Designing an antibody against a DUF4258 domain-containing protein

A surface crowded with arginine and lysine poses a chemical problem: covering it strips water from charged groups, and a binder must offer something in return. Here that surface belongs to a DUF4258 domain-containing protein from a Gammaproteobacteria bacterium, and the binder is an antibody Fv.

The target sequence: MRLTVHARRRMHQRKVTLREVLNVLRRGAFEEAPAPSLKPPGHWTARLADRTGVAVVIGFDPEGRPIVLDVVTVMRGR

The starting design: VH: QVQLQQSGAELMKPGASVKISCKATGYTLTDYEMEWVKQRPGHGLEWIGEINPSRGILNYNEKFKGKATFTADTSSNTAYMQLSSLTSEDSAVYYCARLDNYKDELIDYWGQGTSVTVSS VL: DIKMTQSPSSMYASLGERVTITCKASQDIYKYLSWFQQKPGKSPKTLIYRASNLADGVPSRFSGSGSGQDYSLTISSLEYEDMGIYYCLQNDYIPYTFGSGTKLEIK

Computed backbone of the complex, before any changes:
Amino acid sequence: MRLTVHARRRMHQRKVTLREVLNVLRRGAFEEAPAPSLKPPGHWTARLADRTGVAVVIGFDPEGRPIVLDVVTVMRGR
Amino acid sequence: QVQLQQSGAELMKPGASVKISCKATGYTLTDYEMEWVKQRPGHGLEWIGEINPSRGILNYNEKFKGKATFTADTSSNTAYMQLSSLTSEDSAVYYCARLDNYKDELIDYWGQGTSVTVSS
Amino acid sequence: DIKMTQSPSSMYASLGERVTITCKASQDIYKYLSWFQQKPGKSPKTLIYRASNLADGVPSRFSGSGSGQDYSLTISSLEYEDMGIYYCLQNDYIPYTFGSGTKLEIK
Repeated sequence: MRLTVHARRRMHQRKVTLREVLNVLRRGAFEEAPAPSLKPPGHWTARLADRTGVAVVIGFDPEGRPIVLDVVTVMRGR
Repeated sequence: QVQLQQSGAELMKPGASVKISCKATGYTLTDYEMEWVKQRPGHGLEWIGEINPSRGILNYNEKFKGKATFTADTSSNTAYMQLSSLTSEDSAVYYCARLDNYKDELIDYWGQGTSVTVSS
Repeated sequence: DIKMTQSPSSMYASLGERVTITCKASQDIYKYLSWFQQKPGKSPKTLIYRASNLADGVPSRFSGSGSGQDYSLTISSLEYEDMGIYYCLQNDYIPYTFGSGTKLEIK
């Protein structure tokens, strides 16, 4: 798992901790199922959320060896 | 139908404080972040800051720390911004705007604006 | 702070003309750029968000593009109702910052 520059900015701004991100990735449910992204081509994106209202958008290459999850952004409020 | 209704125009004396309201209808205030924006003729638009009403998370533009204070009242579905120690530099139109962080940071609704005029 | 350099500051254009307005950010903003239209005496209205997404109810003649530091708004065929002032906004990094605006007038 890697944190993008934008994701780190949003974590600071929205007071989302690394523990909360990891918890969403481990135990969260898809709000937006994995789907191919046009930007960049060949990458997929998904959104996961937990019951506390923390949500995480991830990007990944499904053919990666290993598959690495990029945390693109984080959200609060729902 | 979503609407942000702001309080009316204010004519204020230097050194006073003013509290601008932004009443949300058509949605629950705590589901979205609220942005505050200042517009002065010849100075364009400036972001003052934002509030997450569900978590009480506040982010101020450093330029406005000590000047602006954000609050929210969930029972009245209303966000507030207080401006303190008013000077002529605070004469502007102030907007509230809803931000949907779930829809790629879309700012989808704007209040109608509140004019504040600080006289000598 | 991320500086947004918007150009041109004003322009005249004819009905049906293709119009392009640009914003340059002082650093990568990862496509977190919005475009707004403001008509005299009115609040801003969102046209484009996340660089290229058309906001609901906005005519399809409006489009946005760009990545990295360089972004543009295009009106494919100018109409009378498009007169007003256009602003870009980066909302990648706080404080969020606006471009200085582009006044669009119809000949």

All structures are computed, and each substitution's effect is inferred from the predicted interface rather than measured. Numbering runs sequentially along each chain. Antibody residues are marked heavy or light, and the rest belong to the target.

What happens when heavy D31Y, S54E, N101T and Y102R arrive together? They are predicted to be advantageous, and this candidate becomes the running best. In CDR-H3, heavy Arg102 keeps the tyrosine's packing against Arg47 and Met75, adding a salt bridge to Glu31 and hydrogen bonds to the Gly53 and Gly77 backbones. Heavy Thr101 loses Met75, while heavy Tyr31 rests against Arg78 and heavy Glu54 grazes it. No substitution can be credited alone.

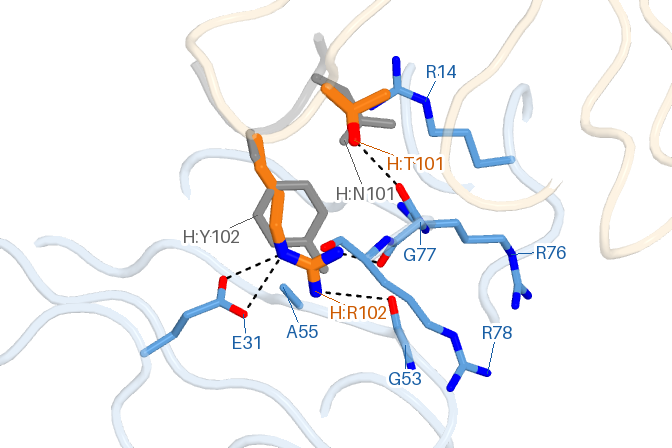
Heavy Y102R and N101T near Arg14, Glu31 and Gly77, with old side chains gray, new ones orange and target residues blue. These views use one predicted model apiece and draw its polar contacts as dashes; the text follows the consensus of the predictions, so the two can differ.

How does heavy E105W fare? It is expected to reduce affinity sharply. The CDR-H3 glutamate forms salt bridges with Arg10 and Arg14 on the target's helix, and with tryptophan the complex cannot be placed reliably. Lost charge pairing is a likely cause, though bulk may contribute.

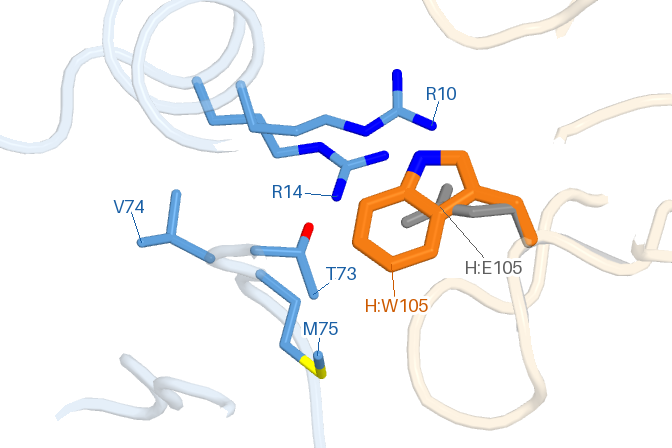
Heavy E105W near Arg10 and Arg14, overlaid on the earlier pose.

What about heavy L99F, in the same loop? It is predicted to be very damaging. Leucine and phenylalanine both merely brush Arg14, so the contacts do not explain the loss.

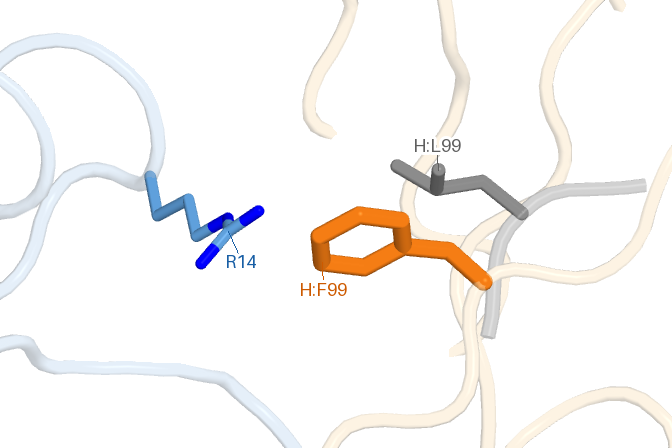
Heavy L99F beside Arg14.

What follows from heavy Y31S with light Y30F, Y32F and D92W? The set is expected to hurt badly, and no dependable pose emerges. It removes the light Tyr32 hydroxyl that bonds to His6, the light Asp92 charge that pairs with Arg9, and the heavy Tyr31 ring against Arg78. Any of these losses could matter.

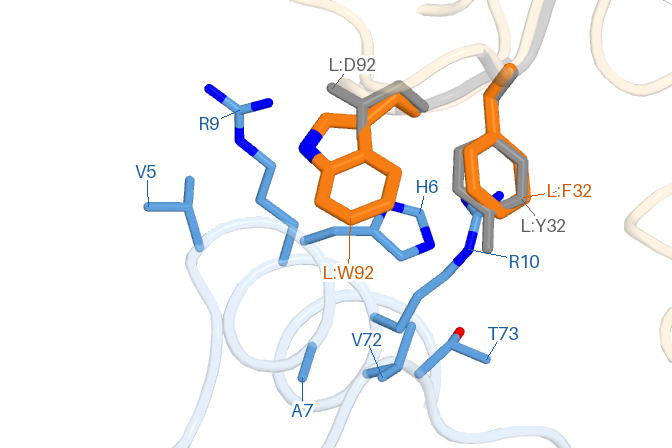
Light D92W and Y32F near His6 and Arg9, overlaid on the earlier pose.

How do heavy Y31D, E50Y, N59D and E105T perform together? A large reduction in affinity is expected, with the binding geometry unresolved. Heavy Glu50 and Asn59 both hydrogen-bond to Gln13 in the running best. Losing the heavy Glu105 salt bridges is again a plausible cause, though it is not isolated here.

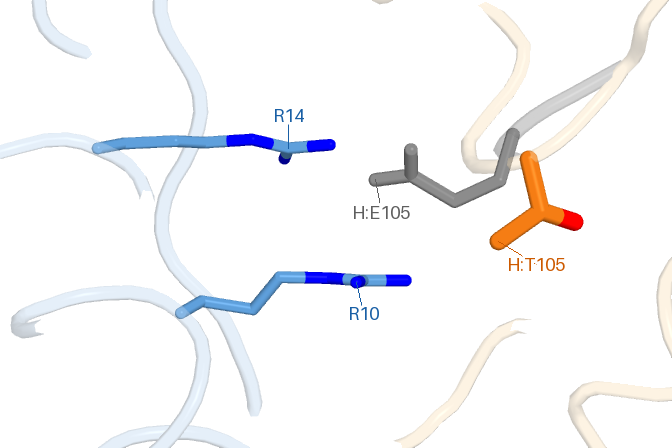
Heavy E105T near Arg10 and Arg14, overlaid on the earlier pose.

What if heavy R102Y joins light Y32S, N91L and I94Y? This is predicted to be severely damaging and yields no trustworthy pose. The replaced residues meet Glu31, His6, Arg10 and Gln13 respectively, so the disturbance is too widespread to trace.

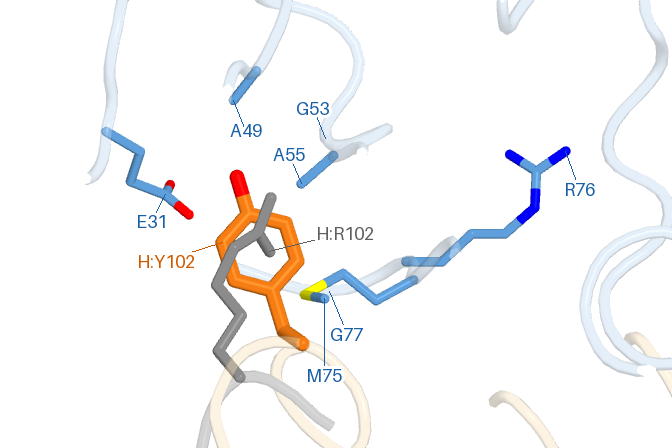
Heavy R102Y near Glu31 and Met75, overlaid on the earlier pose.

What do heavy N52D and N59S do in CDR-H2? They are expected to hurt greatly, leaving the pose uncertain. Heavy Asn52 only skims Arg76, whereas heavy Asn59 bonds to the Gln13 backbone, which a shorter serine might not reach. Adding an acid near an arginine evidently guarantees nothing.

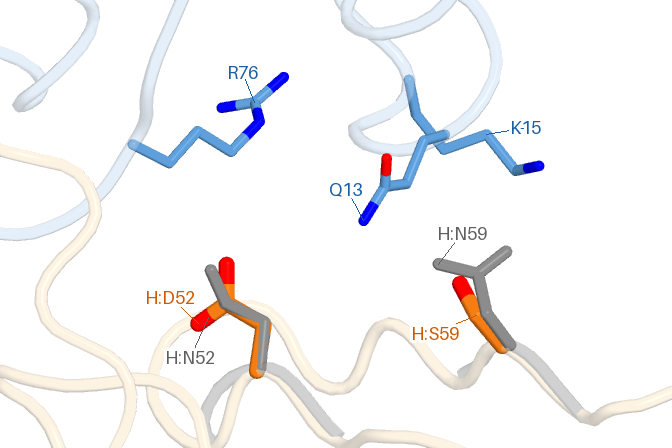
Heavy N59S and N52D near Gln13, Lys15 and Arg76, overlaid on the earlier pose.

How does heavy L58I with light Y93D compare? The pair is expected to enhance affinity and is carried forward. In CDR-L3, light Asp93 preserves the tyrosine's packing against Arg9 and adds a salt bridge. Heavy position 58 has no steady contact either way, so the aspartate is the likelier contributor, although hydrogen bonds also shift elsewhere.

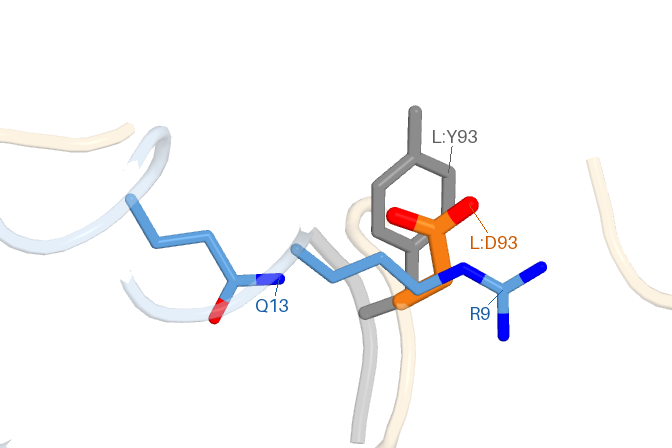
Light Y93D beside Arg9 and Gln13.

What comes of light N91Y and Y96S, also in CDR-L3? They are predicted to be highly damaging. Light position 91 keeps its backbone bond to Arg10, but light Ser96 loses the tyrosine's hydrogen bonds to Arg10 and Gln13. The tyrosine's reach probably matters, though added bulk at light 91 may share the blame.

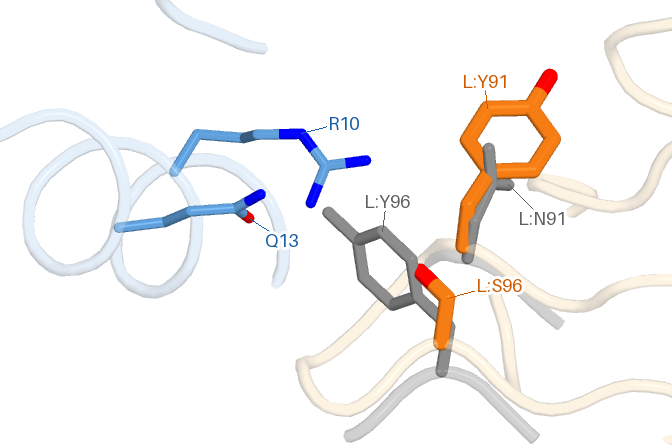
Light N91Y and Y96S beside Arg10 and Gln13.

What is the effect of light K31W, in CDR-L1? It is expected to help, and it joins the running best. The lysine sits close to the like charge of Lys39, whereas tryptophan lies against both Lys39 and Pro40. The gain plausibly comes from exchanging repulsion for a broad ring that covers the hydrocarbon parts of this target loop. Light Arg50 now engages Lys39 too.

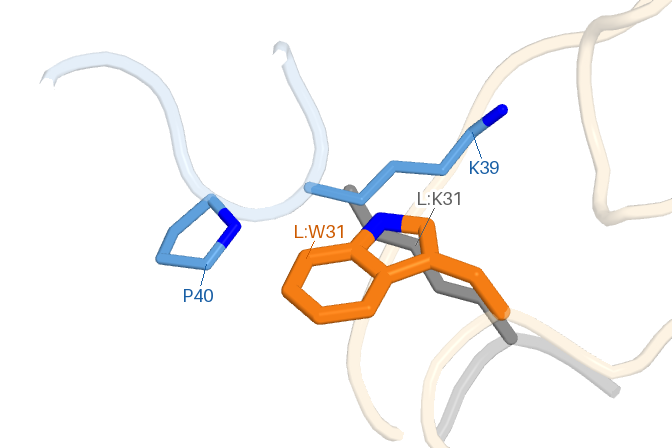
Light K31W beside Lys39 and Pro40.

And light I94Q? It is predicted to be tolerated, with no clear change, so isoleucine stays. Both side chains lean on Gln13, and the amide finds no new hydrogen bond.

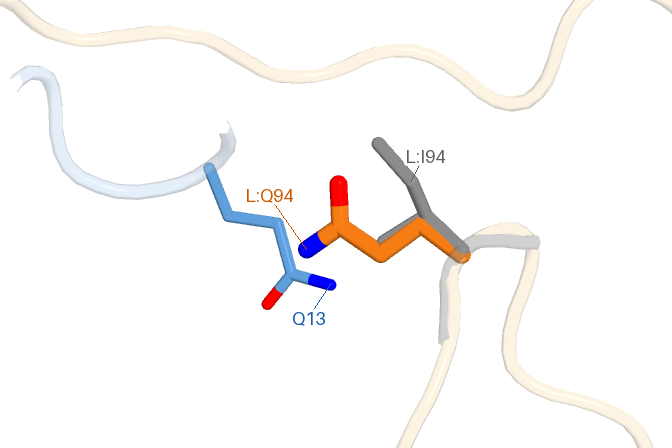
Light I94Q beside Gln13.

Where does heavy I57W with light W31Q, Y32S and D92Q lead? Expected affinity falls steeply, and no convincing complex forms. The candidate gives up the rings against Pro40 and His6, neutralizes a partner of Arg9 and enlarges the residue against Lys15. These effects cannot be separated.

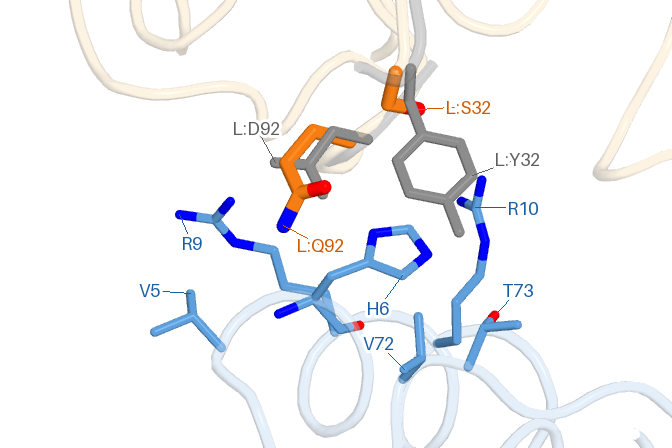
Light D92Q and Y32S near His6 and Arg9, overlaid on the earlier pose.

What about heavy R55F with light Y32F, D93E and Y96R? The combination is predicted to be damaging. Heavy Phe55 replaces a like-charge encounter at Arg76 with packing, and light Glu93 keeps the Arg9 salt bridge. However, light Phe32 loses the His6 hydrogen bond, and light Arg96 brings positive charge close to Arg10 and Arg14. Those costs seem to outweigh any benefit.

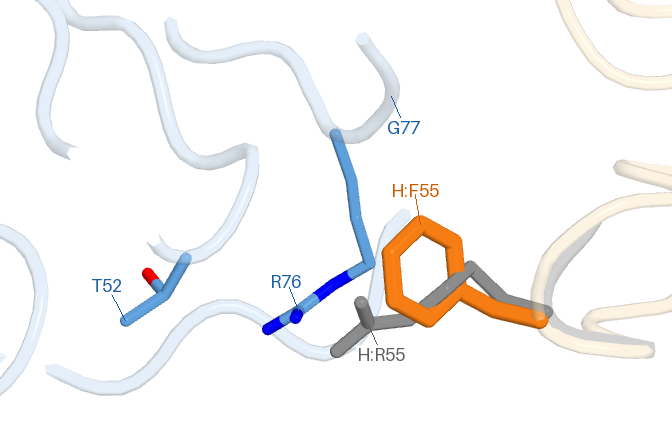
Heavy R55F near Thr52, Arg76 and Gly77.

How do heavy L99G and light D92H fare? They are expected to hurt severely. Light His92 still bonds to His6 and packs along the helix, but lacks the aspartate's salt bridge to Arg9. Heavy Gly99 leaves Arg14, which also loses heavy Glu33 and Thr101 while gaining heavy Asp104. Either the missing charge or this rearrangement could be responsible.

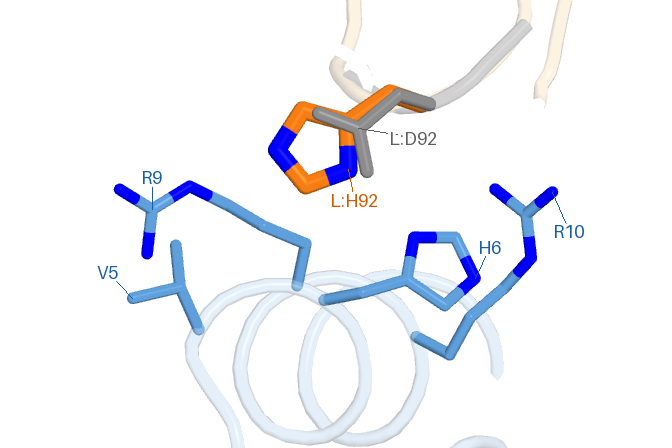
Light D92H near Val5, His6 and Arg9.

What does light R50D do in CDR-L2? It is expected to reduce affinity. The backbone hydrogen bond to Lys39 survives, but aspartate loses the arginine's packing and forms no salt bridge. Side-chain length appears to count for more than charge here.

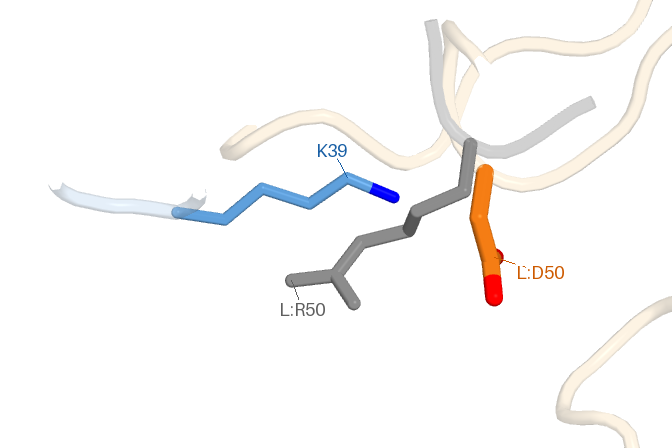
Light R50D beside Lys39.

What if heavy Y31S and R102Y accompany light Y32W and S52P? The candidate is predicted to be damaging. Heavy Tyr102 hydrogen-bonds to Glu31 in place of the salt bridge, and light Trp32 retains the His6 contacts. Light Pro52 cannot make the serine's hydrogen bond to Lys39, and light Arg50 and Asn53 lose theirs as well, which may explain the decline.

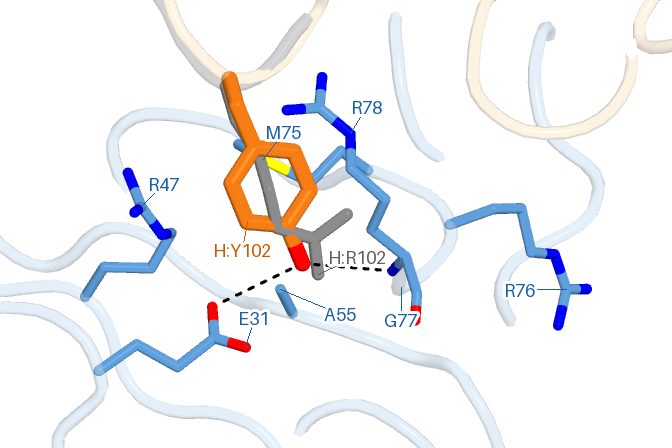
Heavy R102Y near Glu31, Arg47 and Met75.

How does heavy R102H do alone? It is predicted to be tolerated, about level with the running best, which keeps arginine. Histidine gives up the Glu31 salt bridge but still nestles against Arg47, Met75 and Arg78, without the like-charge crowding. The loss and the relief may cancel.

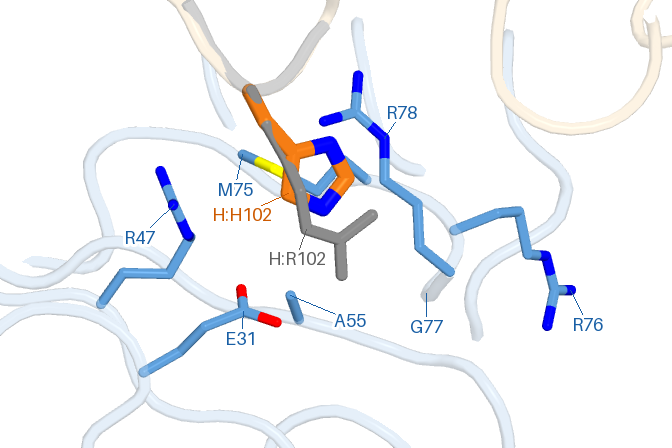
Heavy R102H near Glu31, Arg47, Met75 and Arg78.

What results from light W31D and I94R? They are expected to reduce affinity greatly, and the antibody has no reliable placement. Aspartate removes the ring covering Lys39 and Pro40, while arginine puts positive charge by Gln13 on an already basic helix. Either could be costly.

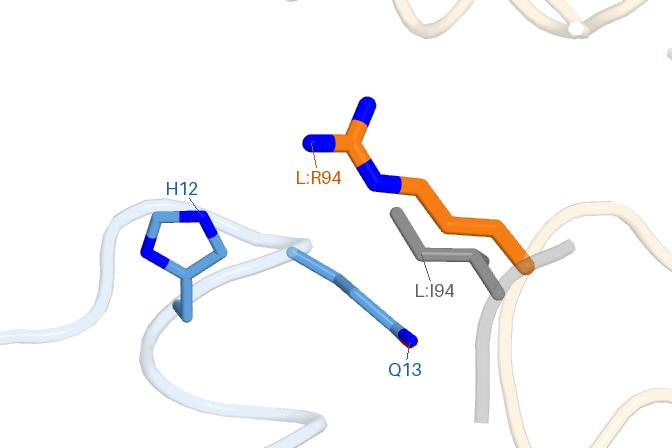
Light I94R near His12 and Gln13, overlaid on the earlier pose.

The overall best carries heavy D31Y, S54E, L58I, N101T and Y102R with light K31W and Y93D, and is predicted to bind far better than the start.

Its sequence: VH: QVQLQQSGAELMKPGASVKISCKATGYTLTYYEMEWVKQRPGHGLEWIGEINPERGIINYNEKFKGKATFTADTSSNTAYMQLSSLTSEDSAVYYCARLDTRKDELIDYWGQGTSVTVSS VL: DIKMTQSPSSMYASLGERVTITCKASQDIYWYLSWFQQKPGKSPKTLIYRASNLADGVPSRFSGSGSGQDYSLTISSLEYEDMGIYYCLQNDDIPYTFGSGTKLEIK

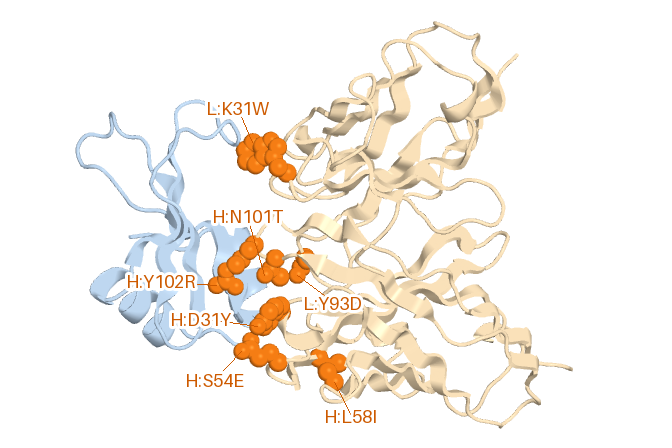
The final complex, with the target pale blue, the binder pale orange and side chains that differ from the start as orange spheres.

The predictions favor acids placed directly against the helix arginines: heavy Glu105 for Arg10 and Arg14, and light Asp92 and Asp93 for Arg9. They also favor keeping the hydrogen bonds of light Tyr32 to His6, light Tyr96 to Arg10 and Gln13, and heavy Asn59 to Gln13. Of these positions, only heavy 105 is tested alone, so the rest are less certain.

At Lys39 and Pro40, the predictions favor packing from light Trp31 and Arg50, with polar neighbors such as light Ser52. Heavy 102 accepts arginine or histidine, and light 94 accepts isoleucine or glutamine. The modelled results argue against removing the helix-facing acids, adding positive charge beside that helix, replacing heavy Leu99 with a bulky ring, or assuming that every basic target residue wants an acid opposite it.